Let's begin with the surface our binder covers, on an autophagy-related protein from Steinernema. A short helix carries methionines and basic side chains, and the loops around it add a tryptophan, a proline, a glutamate and another methionine.

Here is the target: MQRVSVFQWEHSLKERLADAEHILTESSGERVPVVVERVSQSNLQPIIRKNHAIPVHWNFMTFIMFVRKWLRLKPEESLVCIVNETIPSMTTTMGEIYKSHKQEDKFVYFHYCEENVFG

And here is our starting minibinder, 69 residues long: QLTAAEIIRMFESLFDQFETASDSDRAAIFQQMLEVAKRYKSRGFSSEDFNEFFDAKMDKMLEIMEKRQ

In silico complex, binder last:
Amino acid sequence: MQRVSVFQWEHSLKERLADAEHILTESSGERVPVVVERVSQSNLQPIIRKNHAIPVHWNFMTFIMFVRKWLRLKPEESLVCIVNETIPSMTTTMGEIYKSHKQEDKFVYFHYCEENVFG
Amino acid sequence: QLTAAEIIRMFESLFDQFETASDSDRAAIFQQMLEVAKRYKSRGFSSEDFNEFFDAKMDKMLEIMEKRQ
């Protein structure tokens, strides 16, 4: 289900908030807490560990490059990463995305899929 | 129309541009590199050698983006 987070089902709000605050504290705010999950209709491989600490100064293009490498995508394979039902500009920083879209657990949630799945 | 060698040279030229471009220009260049890679595959040229070449360039691009200047 595209709107439901497996991470939120598997972990309580207290656990998620503690994880996010740990990331922010350990990195002195230089990294932001991010969840990365596959859209259920996608044929891309799932990312097993969903929570990540992403450098605040990375732009969205750099984040896309990171996810492509993590998934070991071939050059011809497409990837779309969605936050709050939208696709950020490639030049928007992860810090800007975090400020705009963080949830009450202090994570920002991305869902990924192929281009033809997003539609 | 384009040969495999010509497409590879296009990809290398885009990477050279990426190395010196502004961050705003880099997004467009990256999208173009992905399109060139798709074109290479659609012409039936794709191989493990090309995938390794592409992966090496992706690694270098990530290094560039991680530098502060």

The structures and changes in binding you will meet are all computed predictions, not measurements.

At the outset, binder Phe30, Met58 and Met65 lie against the target helix, while binder Ala37, Phe50 and Phe54 gather around target Pro75. Each trial makes one or more swaps in the working design, our best binder so far, and is judged against it.

Trial 1 combines p.Leu34Ala, p.Ala37Gly and p.Lys41Gly, and predicted binding is about the same. Binder position 34 gives up a faint touch on target Arg68, position 37 loosens from target Pro75, and position 41 loses its salt bridge to target Glu76. Those contacts seem dispensable, but we gain nothing and keep the starting design.

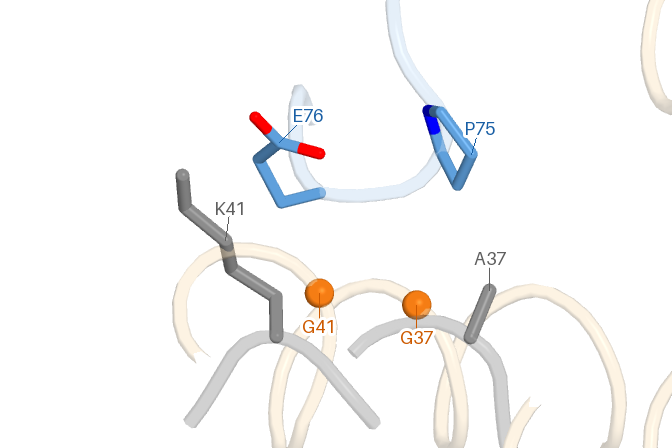
Here are p.Ala37Gly and p.Lys41Gly beside target Pro75 and Glu76, with old side chains gray, new ones orange and target residues blue. Here and below, any dashes link polar atoms that lie close in one sampled model; the discussion ignores those that don't recur across predictions.

Trial 2 brings p.Arg26Leu, p.Ala27Leu and p.Lys41Tyr, and predicted binding is weaker. Binder Leu27 reaches target Met61, but Leu26 scarcely does. Binder Tyr41 rests on target Pro75 and Glu76, and salt bridges to target Glu76 and Glu115 disappear. We cannot blame any one swap.

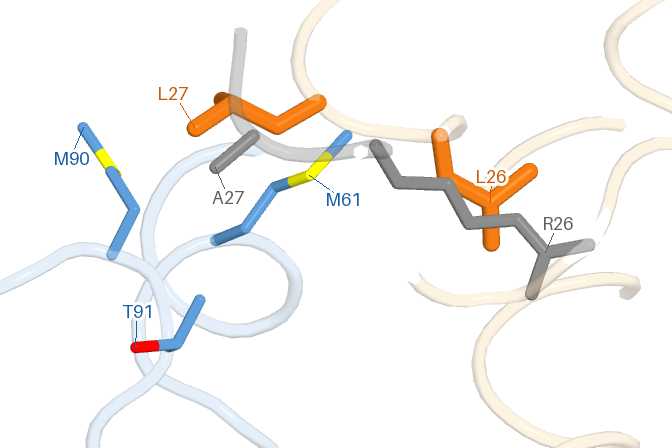
We see p.Ala27Leu and p.Arg26Leu with target Met61, Met90 and Thr91.

In trial 3, p.Leu62Tyr is predicted to be harmful. The binder's leucine only skims the target helix, whereas tyrosine settles against target Trp58 and Phe66. The added aromatic contact does not explain the loss.

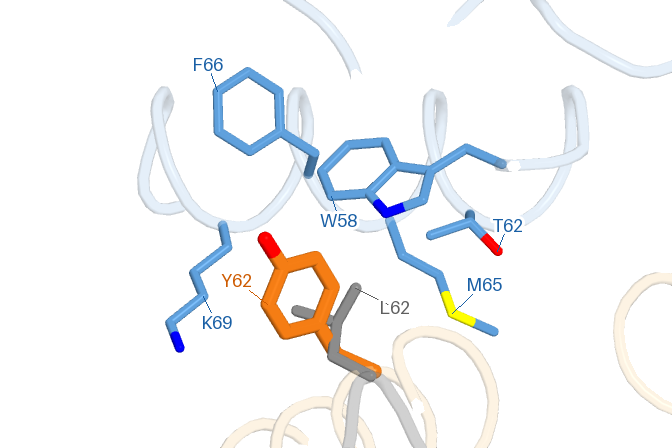
This is p.Leu62Tyr among target Trp58, Thr62, Met65, Phe66 and Lys69.

Trial 4, p.Gln69Asn, leaves predicted binding essentially unchanged. Neither amide, at the binder's very tip, holds a lasting contact with the target. The working design stays put.

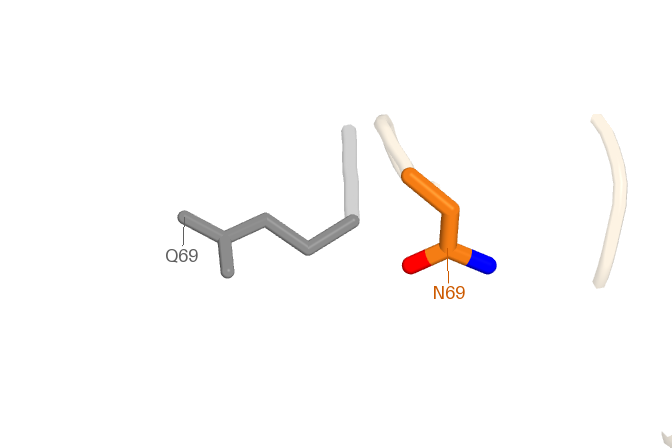
Here p.Gln69Asn appears with no target residue near enough to draw.

Trial 5 pairs p.Ala27Gly with p.Asn51Tyr, which is predicted to be harmless, though no improvement. Binder Tyr51 keeps target Pro75, adds Lys74 and hydrogen-bonds to Glu76. Meanwhile binder Gly27 lets go of target Met90, and the salt bridge to target Glu115 breaks. Gains and losses may cancel, and we keep neither swap.

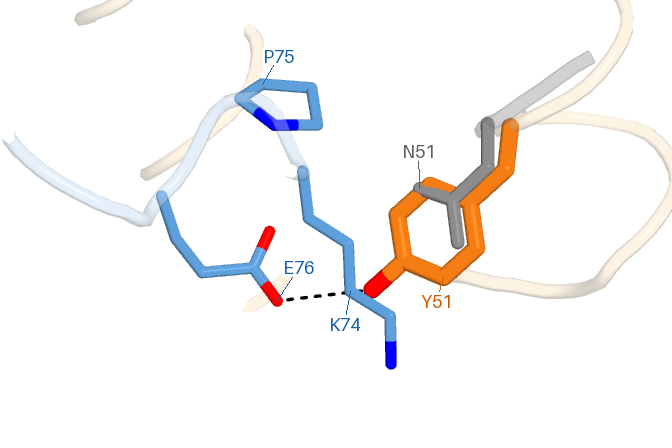
The view shows p.Asn51Tyr with target Lys74, Pro75 and Glu76.

With p.Phe30Lys in trial 6, predicted binding is far weaker. The phenylalanine, on the binder's second helix, nestles against target Met61, Ile64 and Met65. With lysine, the binder cannot be placed reliably at all, plausibly because burying a charge in that greasy patch is costly.

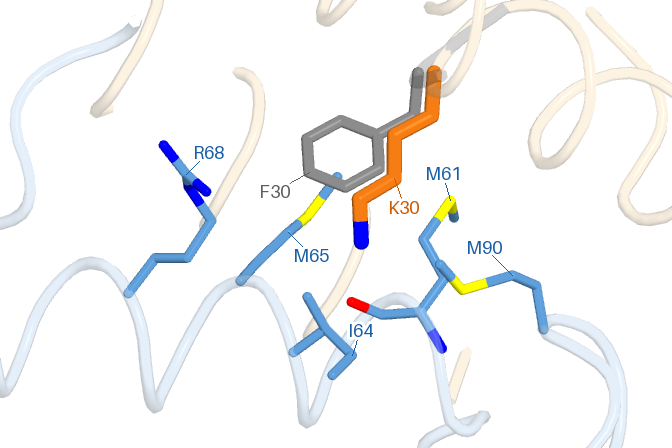
The p.Phe30Lys variant is overlaid on the earlier pose, by target Met61, Ile64 and Met65.

Trial 7 tries p.Phe30Leu, and predicted binding weakens. Leucine still meets target Met61 and Met65 but misses Ile64. Taken with the lysine result, this suggests the site needs both a nonpolar side chain and the ring's reach.

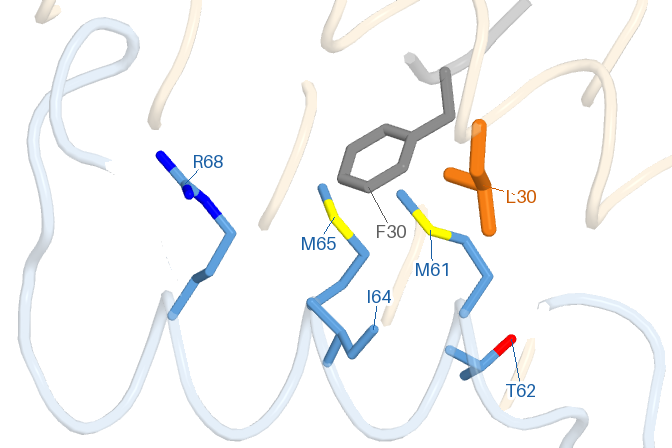
Here is p.Phe30Leu facing target Met61, Ile64 and Met65.

Trial 8, p.Glu66Met, is predicted to be helpful. Both side chains, near the end of the binder's third helix, lean on target Trp58. The partner is the same, but a flexible, nonpolar methionine probably suits an indole ring better than a carboxylate does. This swap joins the working design.

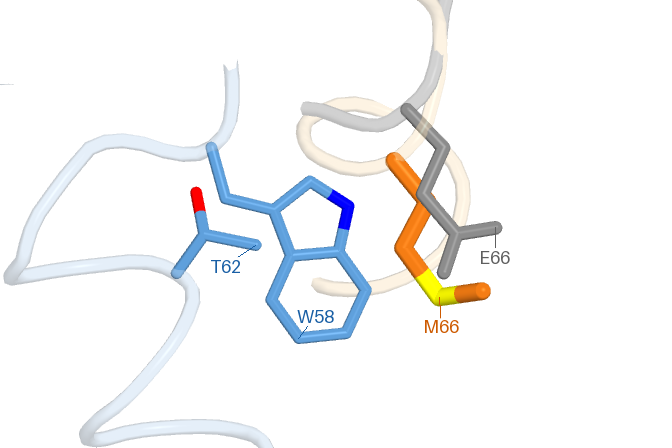
We see p.Glu66Met beside target Trp58 and Thr62.

In trial 9, p.Ser24Tyr makes predicted binding weaker. Serine and tyrosine alike, early in the binder's second helix, merely graze target Thr91, so the contacts offer no explanation.

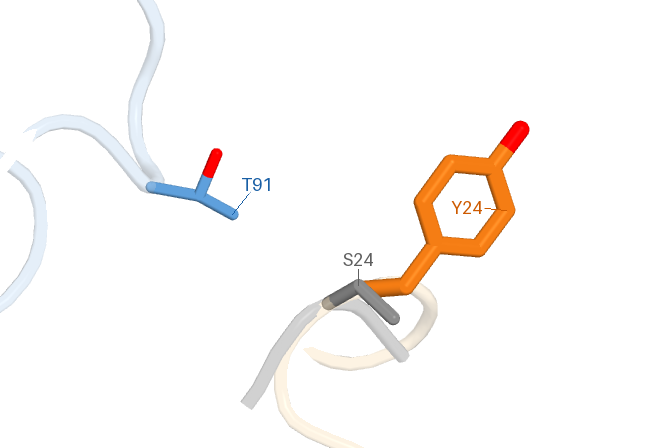
This is p.Ser24Tyr near target Thr91.

Trial 10 combines p.Arg26Gln, p.Ala27Val and p.Gln69Asn, and predicted binding is stronger. Binder Gln26 stays on target Met61, and binder Asn69 has no regular partner. Where the binder's alanine meets only target Met90, valine also reaches Met61 and Thr91. That filling may help, but valine is never tested alone, and leucine also added contact here in a losing combination. We carry all three forward.

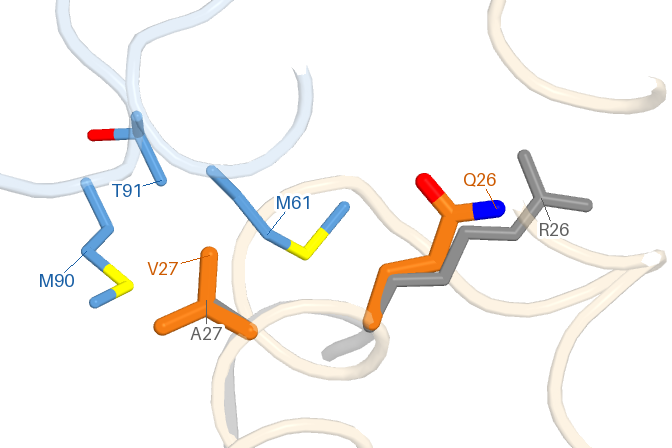
Here are p.Ala27Val and p.Arg26Gln with target Met61, Met90 and Thr91.

Trial 11 introduces p.Ser24Lys and p.Lys41His, together predicted to be helpful. Binder position 24 still only brushes target Thr91, and histidine lies against target Glu76 as lysine does. Nearby, binder Lys38 picks up contact with that glutamate. Such small shifts leave the cause unclear, but both swaps enter the working design.

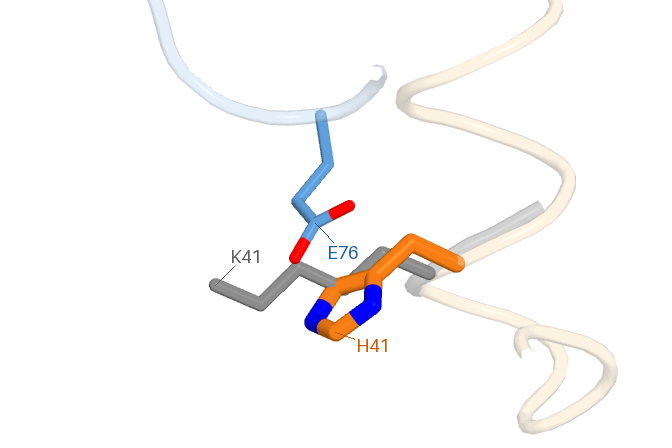
The view shows p.Lys41His next to target Glu76.

For trial 12 we have p.Asp23Ala, p.Gln31His and p.Met58Glu, and predicted binding is much weaker. The first two remove only glancing contacts with target Thr91 and Met90. Position 58, on the binder's third helix, leaves target Met65, forming a salt bridge with target Arg68 and touching Lys69. Binder Phe30 also slips off target Ile64 and Met90. The new charge pair apparently cannot repay the lost nonpolar packing.

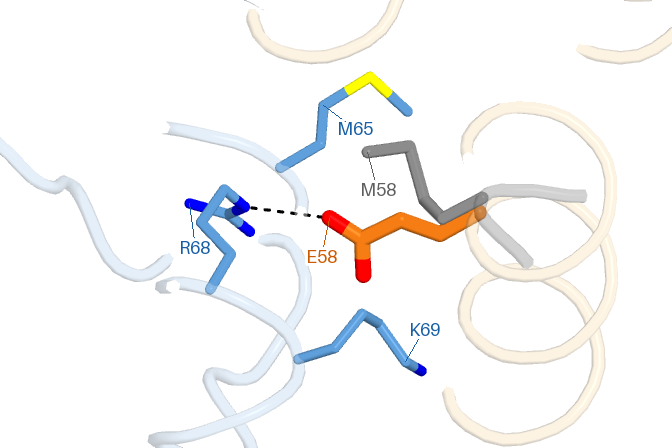
Here is p.Met58Glu with target Met65, Arg68 and Lys69.

Trial 13, p.Ala37Gly with p.Met65Ala, is predicted to be harmful. The binder's Met65 spans target Met61, Thr62 and Met65, while alanine retains only Thr62. Binder Gly37 eases away from target Pro75. Since that glycine is tolerated in trial 1's combination, the missing methionine is the likelier cause.

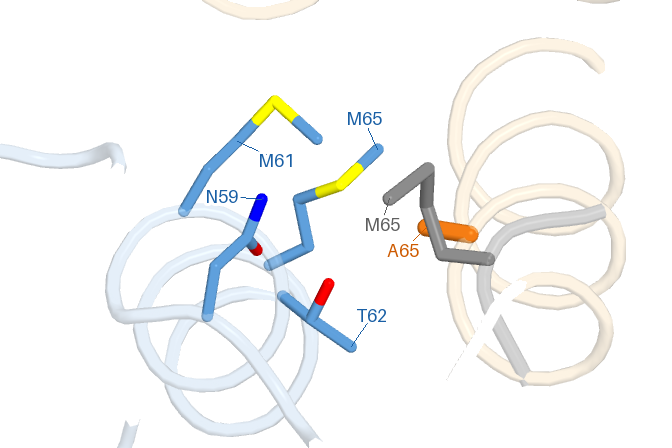
We see p.Met65Ala opposite target Met61, Thr62 and Met65.

Trial 14 couples p.Phe53Ala with p.Met58Glu, and predicted binding becomes far weaker. Binder position 53 has no stable hold on the target either way, though losing a ring could affect the binder's own fold. Binder Glu58 now hardly reaches target Met65, Arg68 or Lys69, and binder Phe30 again loses target Ile64 and Met90.

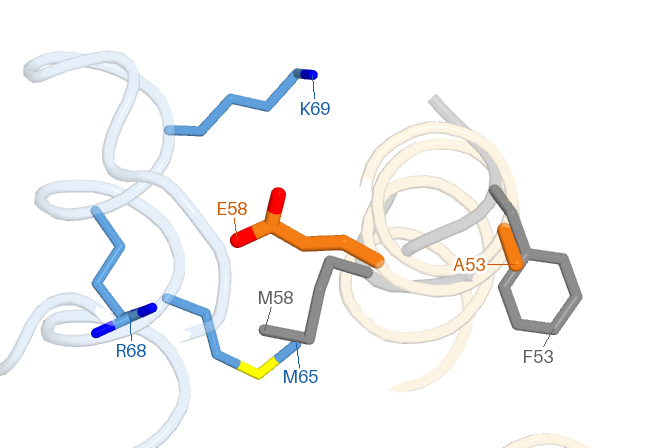
These are p.Met58Glu and p.Phe53Ala, with target Met65, Arg68 and Lys69.

In trial 15, p.Leu2Pro and p.Met58Glu are predicted to be very harmful. Position 2, in the binder's opening loop, has no persistent target contact before or after. Binder Glu58 trades target Met65 for Lys69 and a salt bridge to Arg68, with the same losses at binder Phe30.

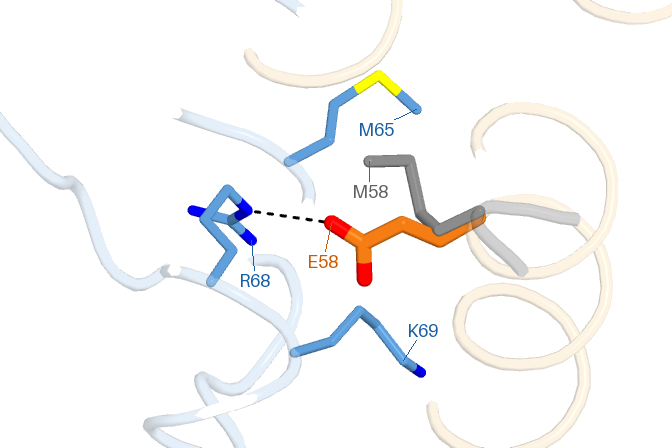
The view shows p.Met58Glu near target Met65, Arg68 and Lys69.

Trial 16 makes p.Ala37Gly, p.Ala56Glu and p.Met58Glu, giving much weaker predicted binding. Binder Gly37 loosens from target Pro75, binder position 56 remains unengaged, and binder Glu58 again abandons target Met65 for Arg68 and Lys69. This time binder Phe30 keeps its contacts, so their loss cannot be the whole story. Although p.Met58Glu is never tried alone, every combination containing it fares very badly, which points to a need for nonpolar packing there.

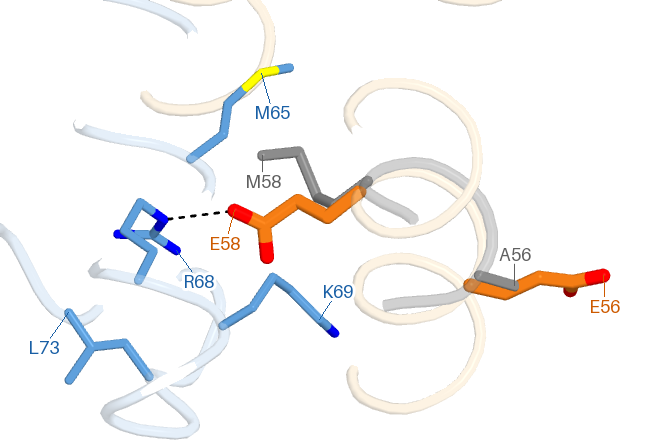
Here are p.Met58Glu and p.Ala56Glu with target Met65, Arg68, Lys69 and Leu73.

Our best binder, then, is the working design from trial 11, carrying p.Ser24Lys, p.Arg26Gln, p.Ala27Val, p.Lys41His, p.Glu66Met and p.Gln69Asn. Its predicted binding is far stronger than the starting design's, and its interface is modelled with confidence.

Here is its sequence: QLTAAEIIRMFESLFDQFETASDKDQVAIFQQMLEVAKRYHSRGFSSEDFNEFFDAKMDKMLEIMMKRN

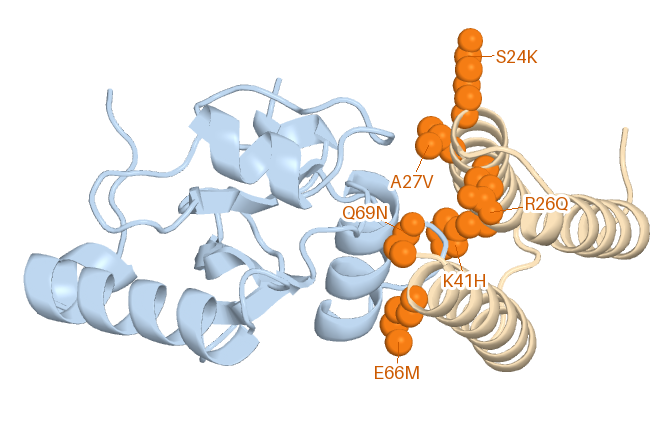
The whole final complex shows the target in pale blue, the binder in pale orange and the changed side chains as orange spheres.

So what does this target want? The predictions favor nonpolar cover over target Met61, Ile64 and Met65, supplied by phenylalanine at binder position 30 and, judging from combined swaps, methionines at 58 and 65. They favor methionine over glutamate at binder position 66, against target Trp58. Binder Val27 by target Met90 and binder His41 by target Glu76 belong to favored combinations, though their separate contributions are unknown. The edge around target Pro75 and Glu76 appears more forgiving than the helix.

The predictions argue against charge at binder positions 30 and 58, against shrinking 30 or 65, and against tyrosine at 24 or 62. And when a new salt bridge appears, ask what it displaces, because on this surface the predictions favor keeping the target's methionines covered.